# An antibody Fv against ThiS, mutation by mutation

The target is the bacterial thiamine biosynthesis protein ThiS.

Target sequence: MTDTITINGQPQAYSQPQTVLQLLQSLKAPVTGVAVAVNDRIIPKSHHAELQITAGDRVEIVHAVGGG

Starting Fv, numbered sequentially along each chain: VH: EVKLLESGPGLVQPSQTLSLTCTVSGFLLARRSISWVRQPPGKGLEWIAAILYLGLTEYNSALKSRLSINRDTSKSQVFLKMNSLQTEDTAIYFCTREKFREFTIYWGPGTMVTVSS VL: DIQMTQSPPSLSASLGDKVTITCQASQDVFGLLAWYQQKPGKAPRQLIRYASRLALGTPSRFSGSGSGRDFSFSISNVASEDIASYYCLQIFDNQTFGAGTKLEIK

Predicted structure:
């Protein structure tokens, strides 16, 4: 069985623990100029390197103006 | 329906410890974050603490040395403690929950805490 | 912590006036800024979300604008029911309220 997370409403495979920062890096998303919400709460940037995303989490990534 | 309800002692004396409870319903606390916001009478709003999902904590840096936030997810409760109370800690204390997808914040009705001898 | 500098601390306006309140953040908050109205004895009510979007039920005489670090909130056609305190709030990194602006009607 493959666990999943949801990113911006789309299911993604979740094969190993990763931090918010590692997720951004794996998606080749900017690590600055973005806001990341996990389960409806924006995660402070100070915790991006330490907060673990777990199976079943809903992640919303919001880019700076013009991104979407 | 999302609801948040604060409860606390009402009147406490200086130097004592404040204990506040936020009881939530309409969502599972285990994967959600809760914040506390206070407002002294006649003054502005001040965010003071949050407990994030997975139990990580965040505090307003000016108050951090006196604050402790924790939770019991099985009881759907979040607890705030504030040590060494002084009269300037008199305020209405609100429990809040951010709901990012709606870009809104749900507020409880607040509970008044008066710190007086 | 992100600092929010809100001005002015108070306003006195006549009915029908346009008033403007500003907030400046100490760093970019990426449009994650809201404006709240609070009447005495009540919990704050969100009027503007995402810097410029009217929250449900907000009259169109309220508006917000800005991006980056600099944000404005305006009330056109000030009415007696607008007597309240107004706060900006950033939610990009924890939460920081502006110090507030009391609006009084002459």
């Amino acid at each position: 069985m493959t666990d999943t997370i949801t990113i911006n409403g789309q299911p993604q495979a979740y094969s190993q623990p990763q931090t918010v920062l590692q997720l951004l890096q794996s998606l080749k998303a900017p690590v600055t100029g973005v806001a990341v919400a996990v389960n409806d709460r924006i995660i402070p940037k100070s915790h991006h390197a330490e907060l673990q995303i777990t199976a079943g989490d809903r992640v919303e990534i919001v880019h700076a103006v013009g991104g979407g | 329906e999302v609801k948040l309800l604060e409860s606390g002692p009402g009147l406490v004396q200086p130097s004592q410890t404040l204990s506040l409870t936020c009881t939530v319903s309409g969502f599972l606390l285990a994967r959600r974050s809760i914040s506390w916001v206070r407002q002294p009478p006649g003054k502005g709003l001040e965010w003071i603490a949050a407990i994030l999902y997975l139990g990580l904590t965040e505090y307003n840096s000016a108050l951090k040395s006196r604050l402790s936030i924790n939770r019991d997810t099985s009881k759907s409760q979040v607890f705030l403690k504030m040590n060494s109370l002084q009269t300037e800690d008199t305020a209405i204390y609100f429990c809040t929950r951010e709901k990012f997808r709606e870009f809104t914040i749900y507020w409880g009705p607040g509970t008044m805490v008066t710190v007086s001898s | 912590d992100i600092q929010m500098t809100q001005s002015p601390p108070s306003l006195s306006a006549s009915l029908g006036d346009k008033v403007t309140i500003t907030c400046q953040a100490s760093q970019d908050v990426f449009g994650l800024l809201a404006w709240y109205q609070q009447k005495p004895g009540k919990a704050p009510r969100q009027l503007i979300r995402y810097a410029s979007r009217l929250a449900l039920g907000t009259p169109s005489r309220f508006s917000g604008s800005g991006s980056g670090r600099d944000f404005s909130f305006s009330i056109s056609n000030v009415a007696s029911e607008d007597i309240a305190s107004y706060y900006c709030l950033q939610i990009f990194d924890n939460q920081t309220f502006g110090a507030g602006t009391k609006l009084e009607i002459k």

All structures and binding effects described here are computed, not measured.

## Around target A35, D40 and R41

The first design, VH L56->M + VL F30->T + VL F92->W, leaves predicted affinity about as it is. VH M56 keeps the leucine's contacts with target H47 and L51 and adds E50. VL W92 reaches beyond target A35 to G33 and V34. However, the small VL T30 only grazes target G33 and A64, which the phenylalanine covered, and VL L32 loses target I42. Gains and losses may cancel, and the starting Fv remains the working design.

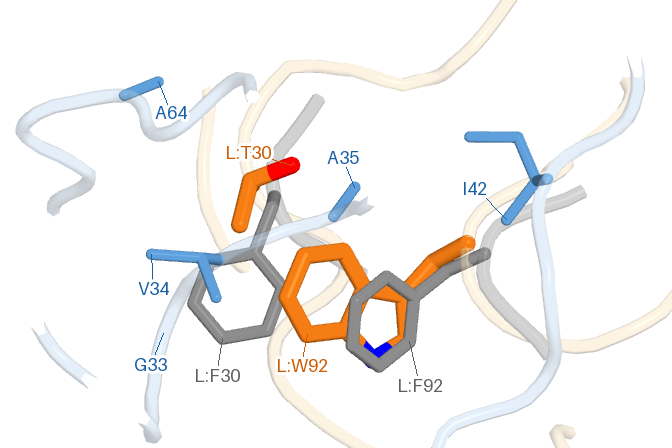
VL F92->W and VL F30->T are shown with old side chains in gray, new ones in orange, and target G33, V34, A35, I42 and A64 in blue. Here and below, any dashes link polar atoms that lie close in one sampled model; the discussion ignores those that don't recur across predictions.

Swapped into the working design, VH S35->W + VH T57->H impairs predicted binding and is dropped. VH S35 hydrogen-bonds to target R41, while VH T57 only brushes target H47. The variant cannot be placed reliably, so its contacts are unknown. Tryptophan may be too bulky for the serine's place, but its effect cannot be separated from the histidine's.

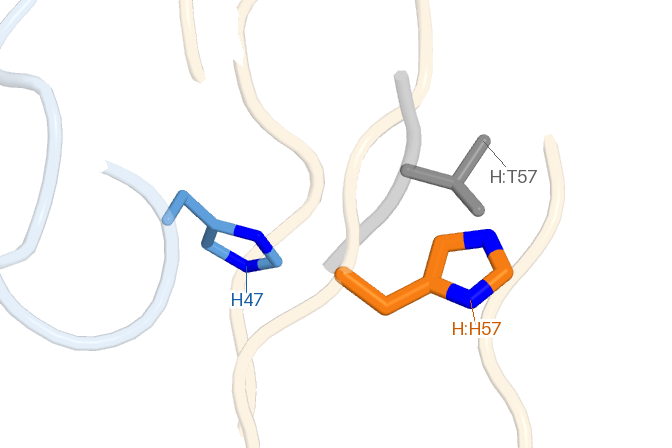
VH T57->H is shown beside target H47.

Relative to the working design, VH F100->Y + VL F30->L + VL L32->P is predicted to disfavor complex formation. VH F100 lies against target A37, D40, I42, E60 and V62 and makes a backbone-to-backbone hydrogen bond with that aspartate. VL F30 covers target G33 and A64, and VL L32 meets target I42. With all these altered and no dependable model of the complex, the cause stays open. None of the mutations is kept.

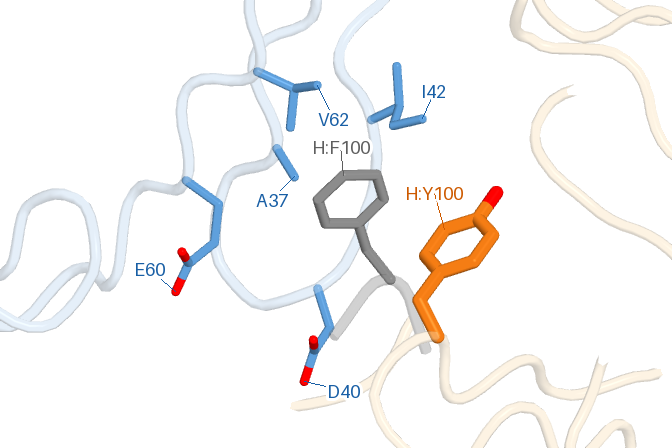
VH F100->Y is laid onto the earlier design's pose among target A37, D40, I42, E60 and V62.

On this prediction, VH R32->D would make binding little different. The arginine just reaches target N39, and the aspartate has no lasting contact. VH R101 moves its salt bridge from target D40 to E60, while VL L32 loses target I42. Reversing the charge seems tolerable at this lightly engaged position, but the working design keeps its arginine.

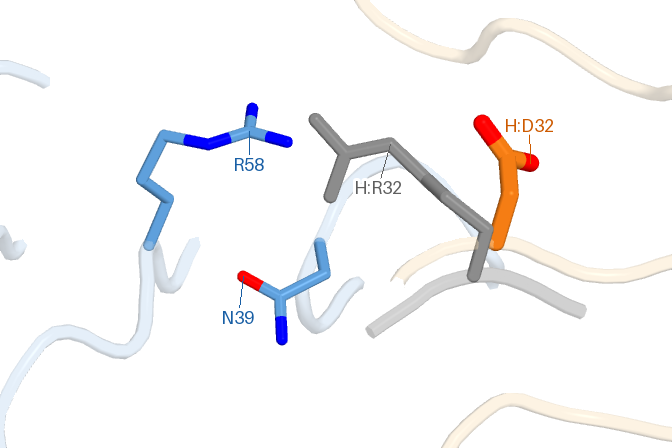
VH R32->D appears with target N39 and R58.

VH E98->M weakens predicted affinity. The glutamate rests against target R41 and forms a salt bridge with it, whereas the variant has no trustworthy pose. Methionine could still lie along an arginine but cannot offset its positive charge, so losing the ion pair is the likely cost. VH E98 stays.

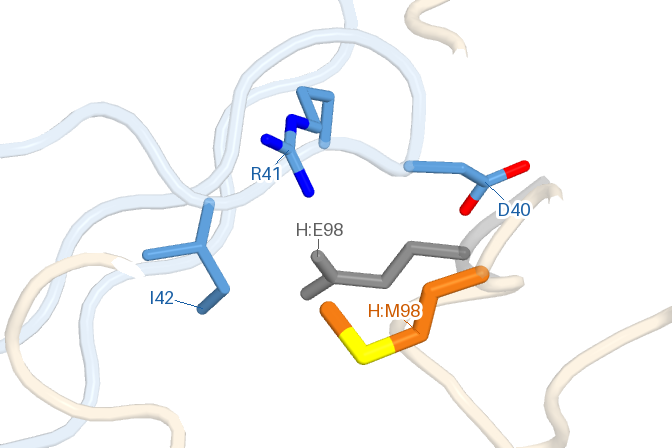
VH E98->M is shown near target D40, R41 and I42.

Introduced into the working design, VH R32->K + VH K99->R + VL L32->S impairs modelled binding. Beforehand, VH R32 grazes target N39, VH K99 lies against target D40, and VL L32 meets target I42. The VH mutations conserve charge, while serine removes a nonpolar side chain. That makes it a suspect, but the new pose is uncertain and any of the three could be responsible. All are discarded.

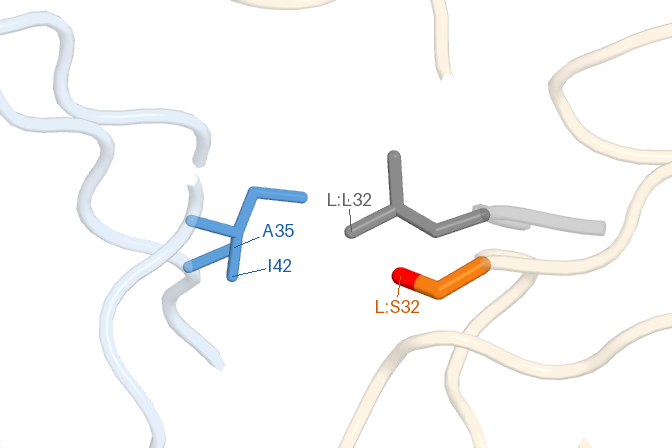
VL L32->S is superimposed on the earlier design's pose beside target A35 and I42.

Compared with the working design, VL F30->M + VL Q95->E is expected to favor complex formation. VL M30 retains target G33 and A64 and adds V34 and H63, perhaps because a flexible chain follows this surface better than a rigid ring. VL E95 forms a salt bridge with target R41, where the glutamine had no stable partner. Either mutation or both could supply the gain, and both enter the working design.

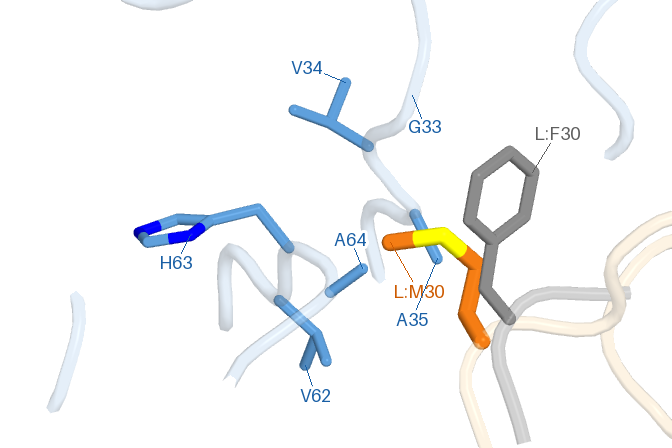
VL F30->M is shown with target G33, V34, A35, V62, H63 and A64.

## From target H47 to the A37–V62 patch

By this calculation, VH E58->D would make binding stronger, and it is carried forward. The shorter acid keeps its packing and hydrogen bond with target H47 but gives up P44. VH L52 now also meets target H47, and VL N94 hydrogen-bonds to target R41 as the VL E95 salt bridge disappears. Removing a methylene may let the interface settle more favorably, even though VH R32 comes near the like-charged target R58.

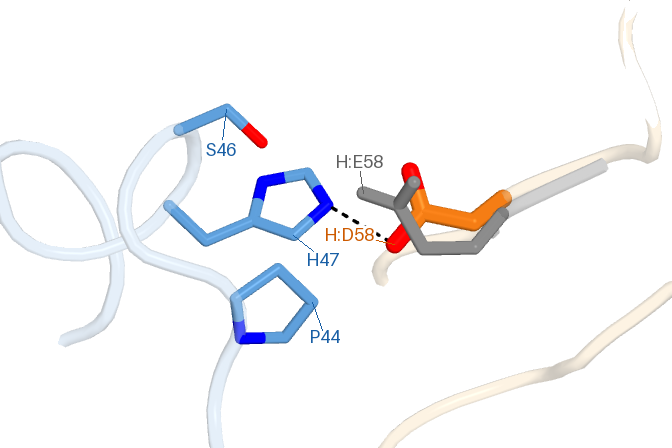
VH E58->D appears beside target P44, S46 and H47.

VH Y53->L + VH F100->Q + VL I91->L greatly weakens predicted affinity and is rejected. In the working design, VH Y53 leans on target V38 and L51, VL I91 skims target I42, and VH F100 covers the patch around target A37, I42 and V62. No reliable pose emerges for the variant. Polar glutamine is plausibly a poor match for that patch, although this design does not isolate it.

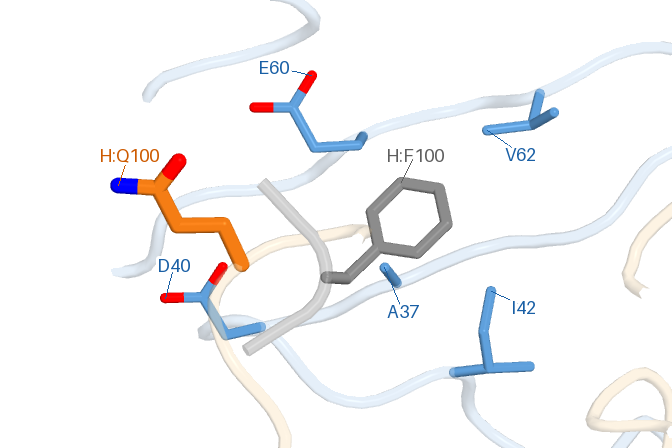
VH F100->Q is laid onto the earlier design's pose with target A37, D40, I42, E60 and V62.

Placed alone in the working design, VH F100->P severely impairs computed binding. Proline merely brushes target D40, losing both the ring's packing and the backbone hydrogen bonds. Elsewhere, VH R31 loses its salt bridge with target D57, and VH S35 and L52 release target R41. New VL contacts with target A35 and I42 do not compensate. Proline has no amide hydrogen and restricts the backbone, so it probably disturbs the loop as well as vacating the patch. VH F100 is retained.

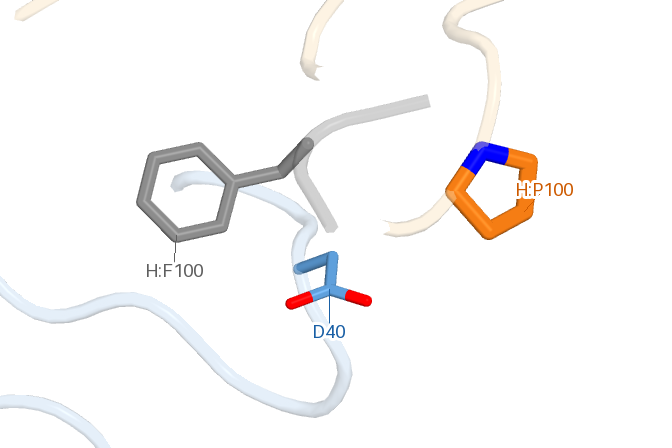
VH F100->P is shown near target D40, with the old binder laid onto the new pose.

Against the working design, VH R32->Y is predicted to disfavor complex formation and is set aside. It removes the positive charge near target R58, but the tyrosine finds no steady partner. Meanwhile, the VH R31 salt bridge to target D57, VH L52 packing against target H47 and a VH F100 backbone hydrogen bond to target D40 all disappear. These indirect losses may together outweigh any relief from repulsion.

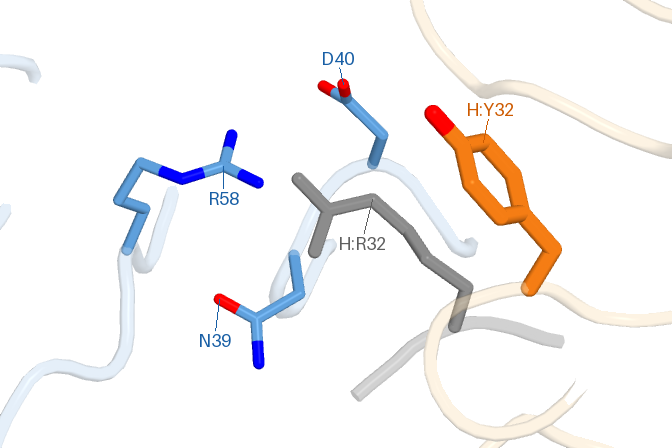
VH R32->Y appears with target N39, D40 and R58.

On this prediction, VH F100->Y by itself would make binding weaker. Tyrosine touches the same target residues as phenylalanine and preserves the backbone pairing with target D40, but VH E98 loses a hydrogen bond to the backbone of target I42. The contacts explain little more. The added hydroxyl may be awkward to bury in this largely nonpolar site, and phenylalanine stays.

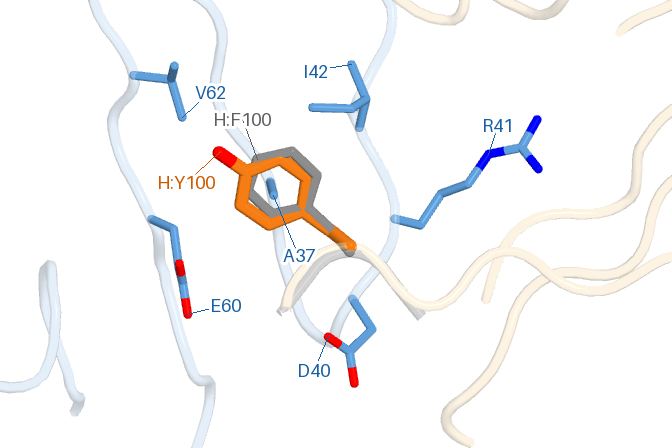
VH F100->Y is shown among target A37, D40, R41, I42, E60 and V62.

VH A50->Y + VL N94->V lowers expected affinity. VH Y50 presses against target R41 and P44, where alanine scarcely reached the arginine. VL V94 cannot make the asparagine's hydrogen bond to target R41 and only grazes target P44. VL E95 regains its salt bridge, but VH R97 loses one with target D40. The added bulk may fail to repay the disturbed polar network, and neither mutation is kept.

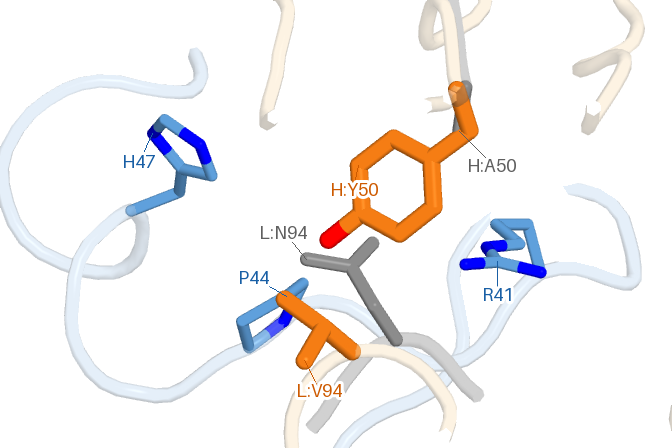
VH A50->Y and VL N94->V appear beside target R41, P44 and H47.

## The target's L51–D57 stretch and the surrounding antibody loops

Swapped into the working design, VH Y53->P boosts predicted binding and is adopted. The tyrosine rests on target V38 and L51, whereas proline only skims target I43 and L51, so local packing does not explain the gain. A rearrangement nearby might: VH R31 gains a hydrogen bond to the backbone of target Q52 and contact with target T54, and VH R32 is no longer close to target R58. The VH R97 salt bridge with target D40 is lost here too, so it appears dispensable.

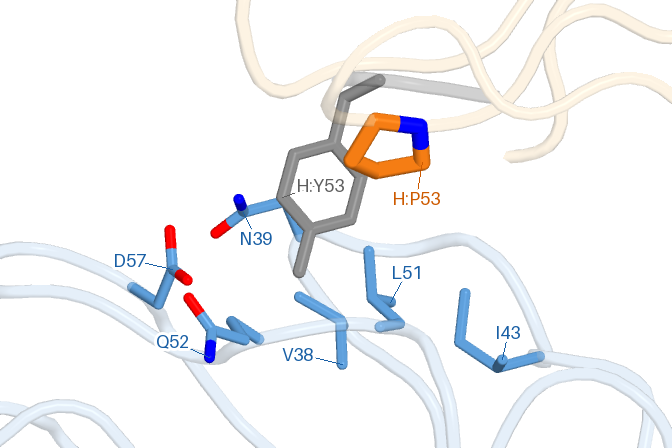
VH Y53->P is shown with target V38, N39, I43, L51, Q52 and D57.

Relative to that working design, VH L54->H + VH K99->F + VL F92->L is modelled as favoring complex formation. VH H54 trades the leucine's contacts with target L51 and Q52 for packing and a hydrogen bond with target D57, a natural partner for a histidine donor. VH F99 lies against target D40 as lysine did, while VL L92 has only a light touch on target A35 and nearby residues.

Around them, VH P53 settles against target V38, VH R31 shifts to target A55 and G56, and VH S35 loses its hydrogen bond to target R41. The histidine offers a plausible explanation, but the credit cannot be divided. All three mutations are carried forward.

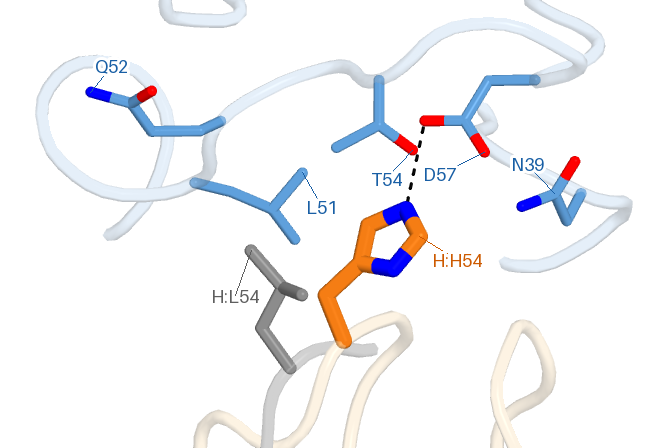
VH L54->H appears among target N39, L51, Q52, T54 and D57.

By this prediction, VH I105->L would leave binding much the same. Neither residue makes lasting contact with the target, and they are alike in size and hydrophobicity, which probably explains the indifference. The working design is unchanged.

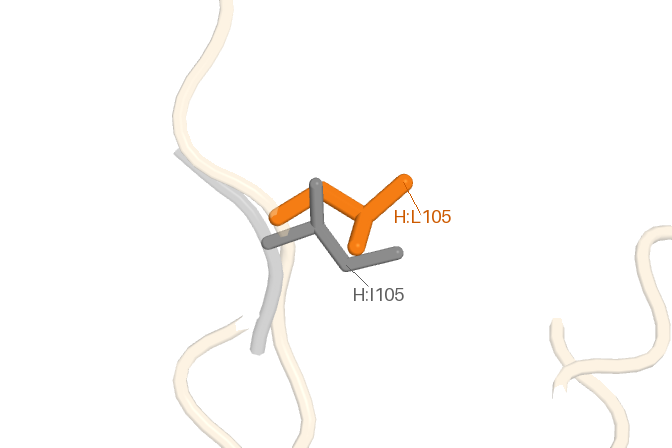
VH I105->L is shown with no target residue close enough to draw.

VH R31->A leaves computed affinity roughly as it is. The arginine hydrogen-bonds to target T54 and the backbone of A55, touches G56 and forms a salt bridge with D57. Alanine gives these up, retaining only the hydrogen bond from its own backbone to target N39. VH H54 gains contact with target T54, and VH F100 gains a backbone hydrogen bond to target D40. These may compensate, or the arginine's bonds may barely repay the cost of taking it out of water. The mutation is not adopted.

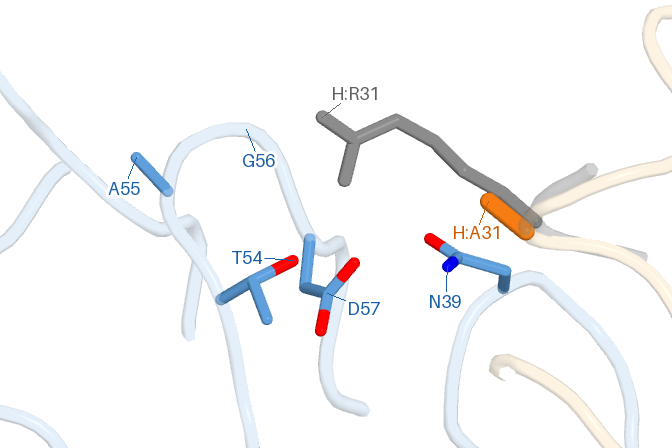
VH R31->A is shown beside target N39, T54, A55, G56 and D57.

Added to the working design, VH L28->A + VL R53->Q + VL E95->L does not appreciably alter predicted binding. None of these positions holds a steady target contact before or after, although VH E98 loses its packing against target I42. The result fits with VL E95 having already given up its salt bridge. The working design stays as it is.

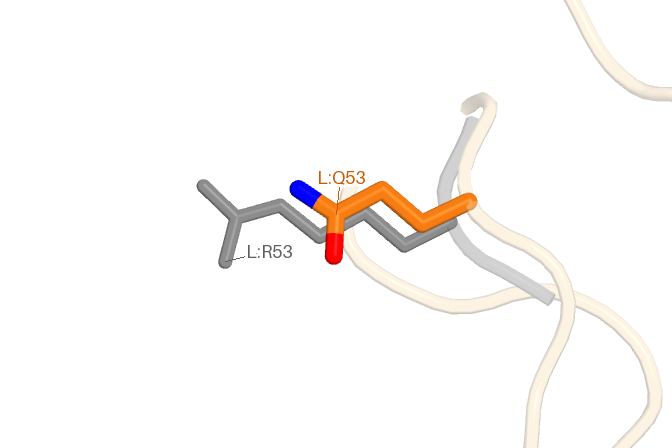
VL R53->Q is shown with no target residue within drawing distance.

## The interface as a whole

The best design carries VH Y53->P + VH L54->H + VH E58->D + VH K99->F + VL F30->M + VL F92->L + VL Q95->E. It is predicted to bind far better than the starting Fv, and its interface is modelled with confidence.

Final sequences: VH: EVKLLESGPGLVQPSQTLSLTCTVSGFLLARRSISWVRQPPGKGLEWIAAILPHGLTDYNSALKSRLSINRDTSKSQVFLKMNSLQTEDTAIYFCTREFFREFTIYWGPGTMVTVSS VL: DIQMTQSPPSLSASLGDKVTITCQASQDVMGLLAWYQQKPGKAPRQLIRYASRLALGTPSRFSGSGSGRDFSFSISNVASEDIASYYCLQILDNETFGAGTKLEIK

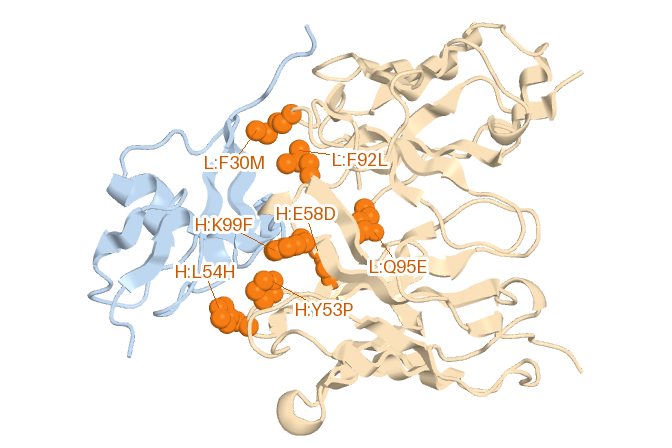
The whole final complex shows the target in pale blue and the binder in pale orange, with side chains that differ from the start as orange spheres.

The predictions favor a binder anchored by CDR-H3. They call for phenylalanine at VH 100, covering target A37, I42 and V62 while its backbone pairs with target D40, and for glutamate at VH 98, facing target R41. Small polar residues at VH 33 and VL 94 add hydrogen bonds to that arginine.

In CDR-H2, they favor a short acid at VH 58 for target H47 and proline over tyrosine at VH 53. Histidine at VH 54, facing target D57, and flexible methionine at VL 30, over target G33 to A35, H63 and A64, also look suitable, though each is supported only in combination. The salt bridges from VH R31, VH R97 and VL E95 appear optional.

The predictions argue against removing the charge at VH 98, putting proline or even tyrosine at VH 100, and placing tyrosine at VH 32. More tentatively, because these mutations come in groups, they disfavor bulky rings at VH 35 and VH 50, valine at VL 94, and proline or serine in place of VL L32.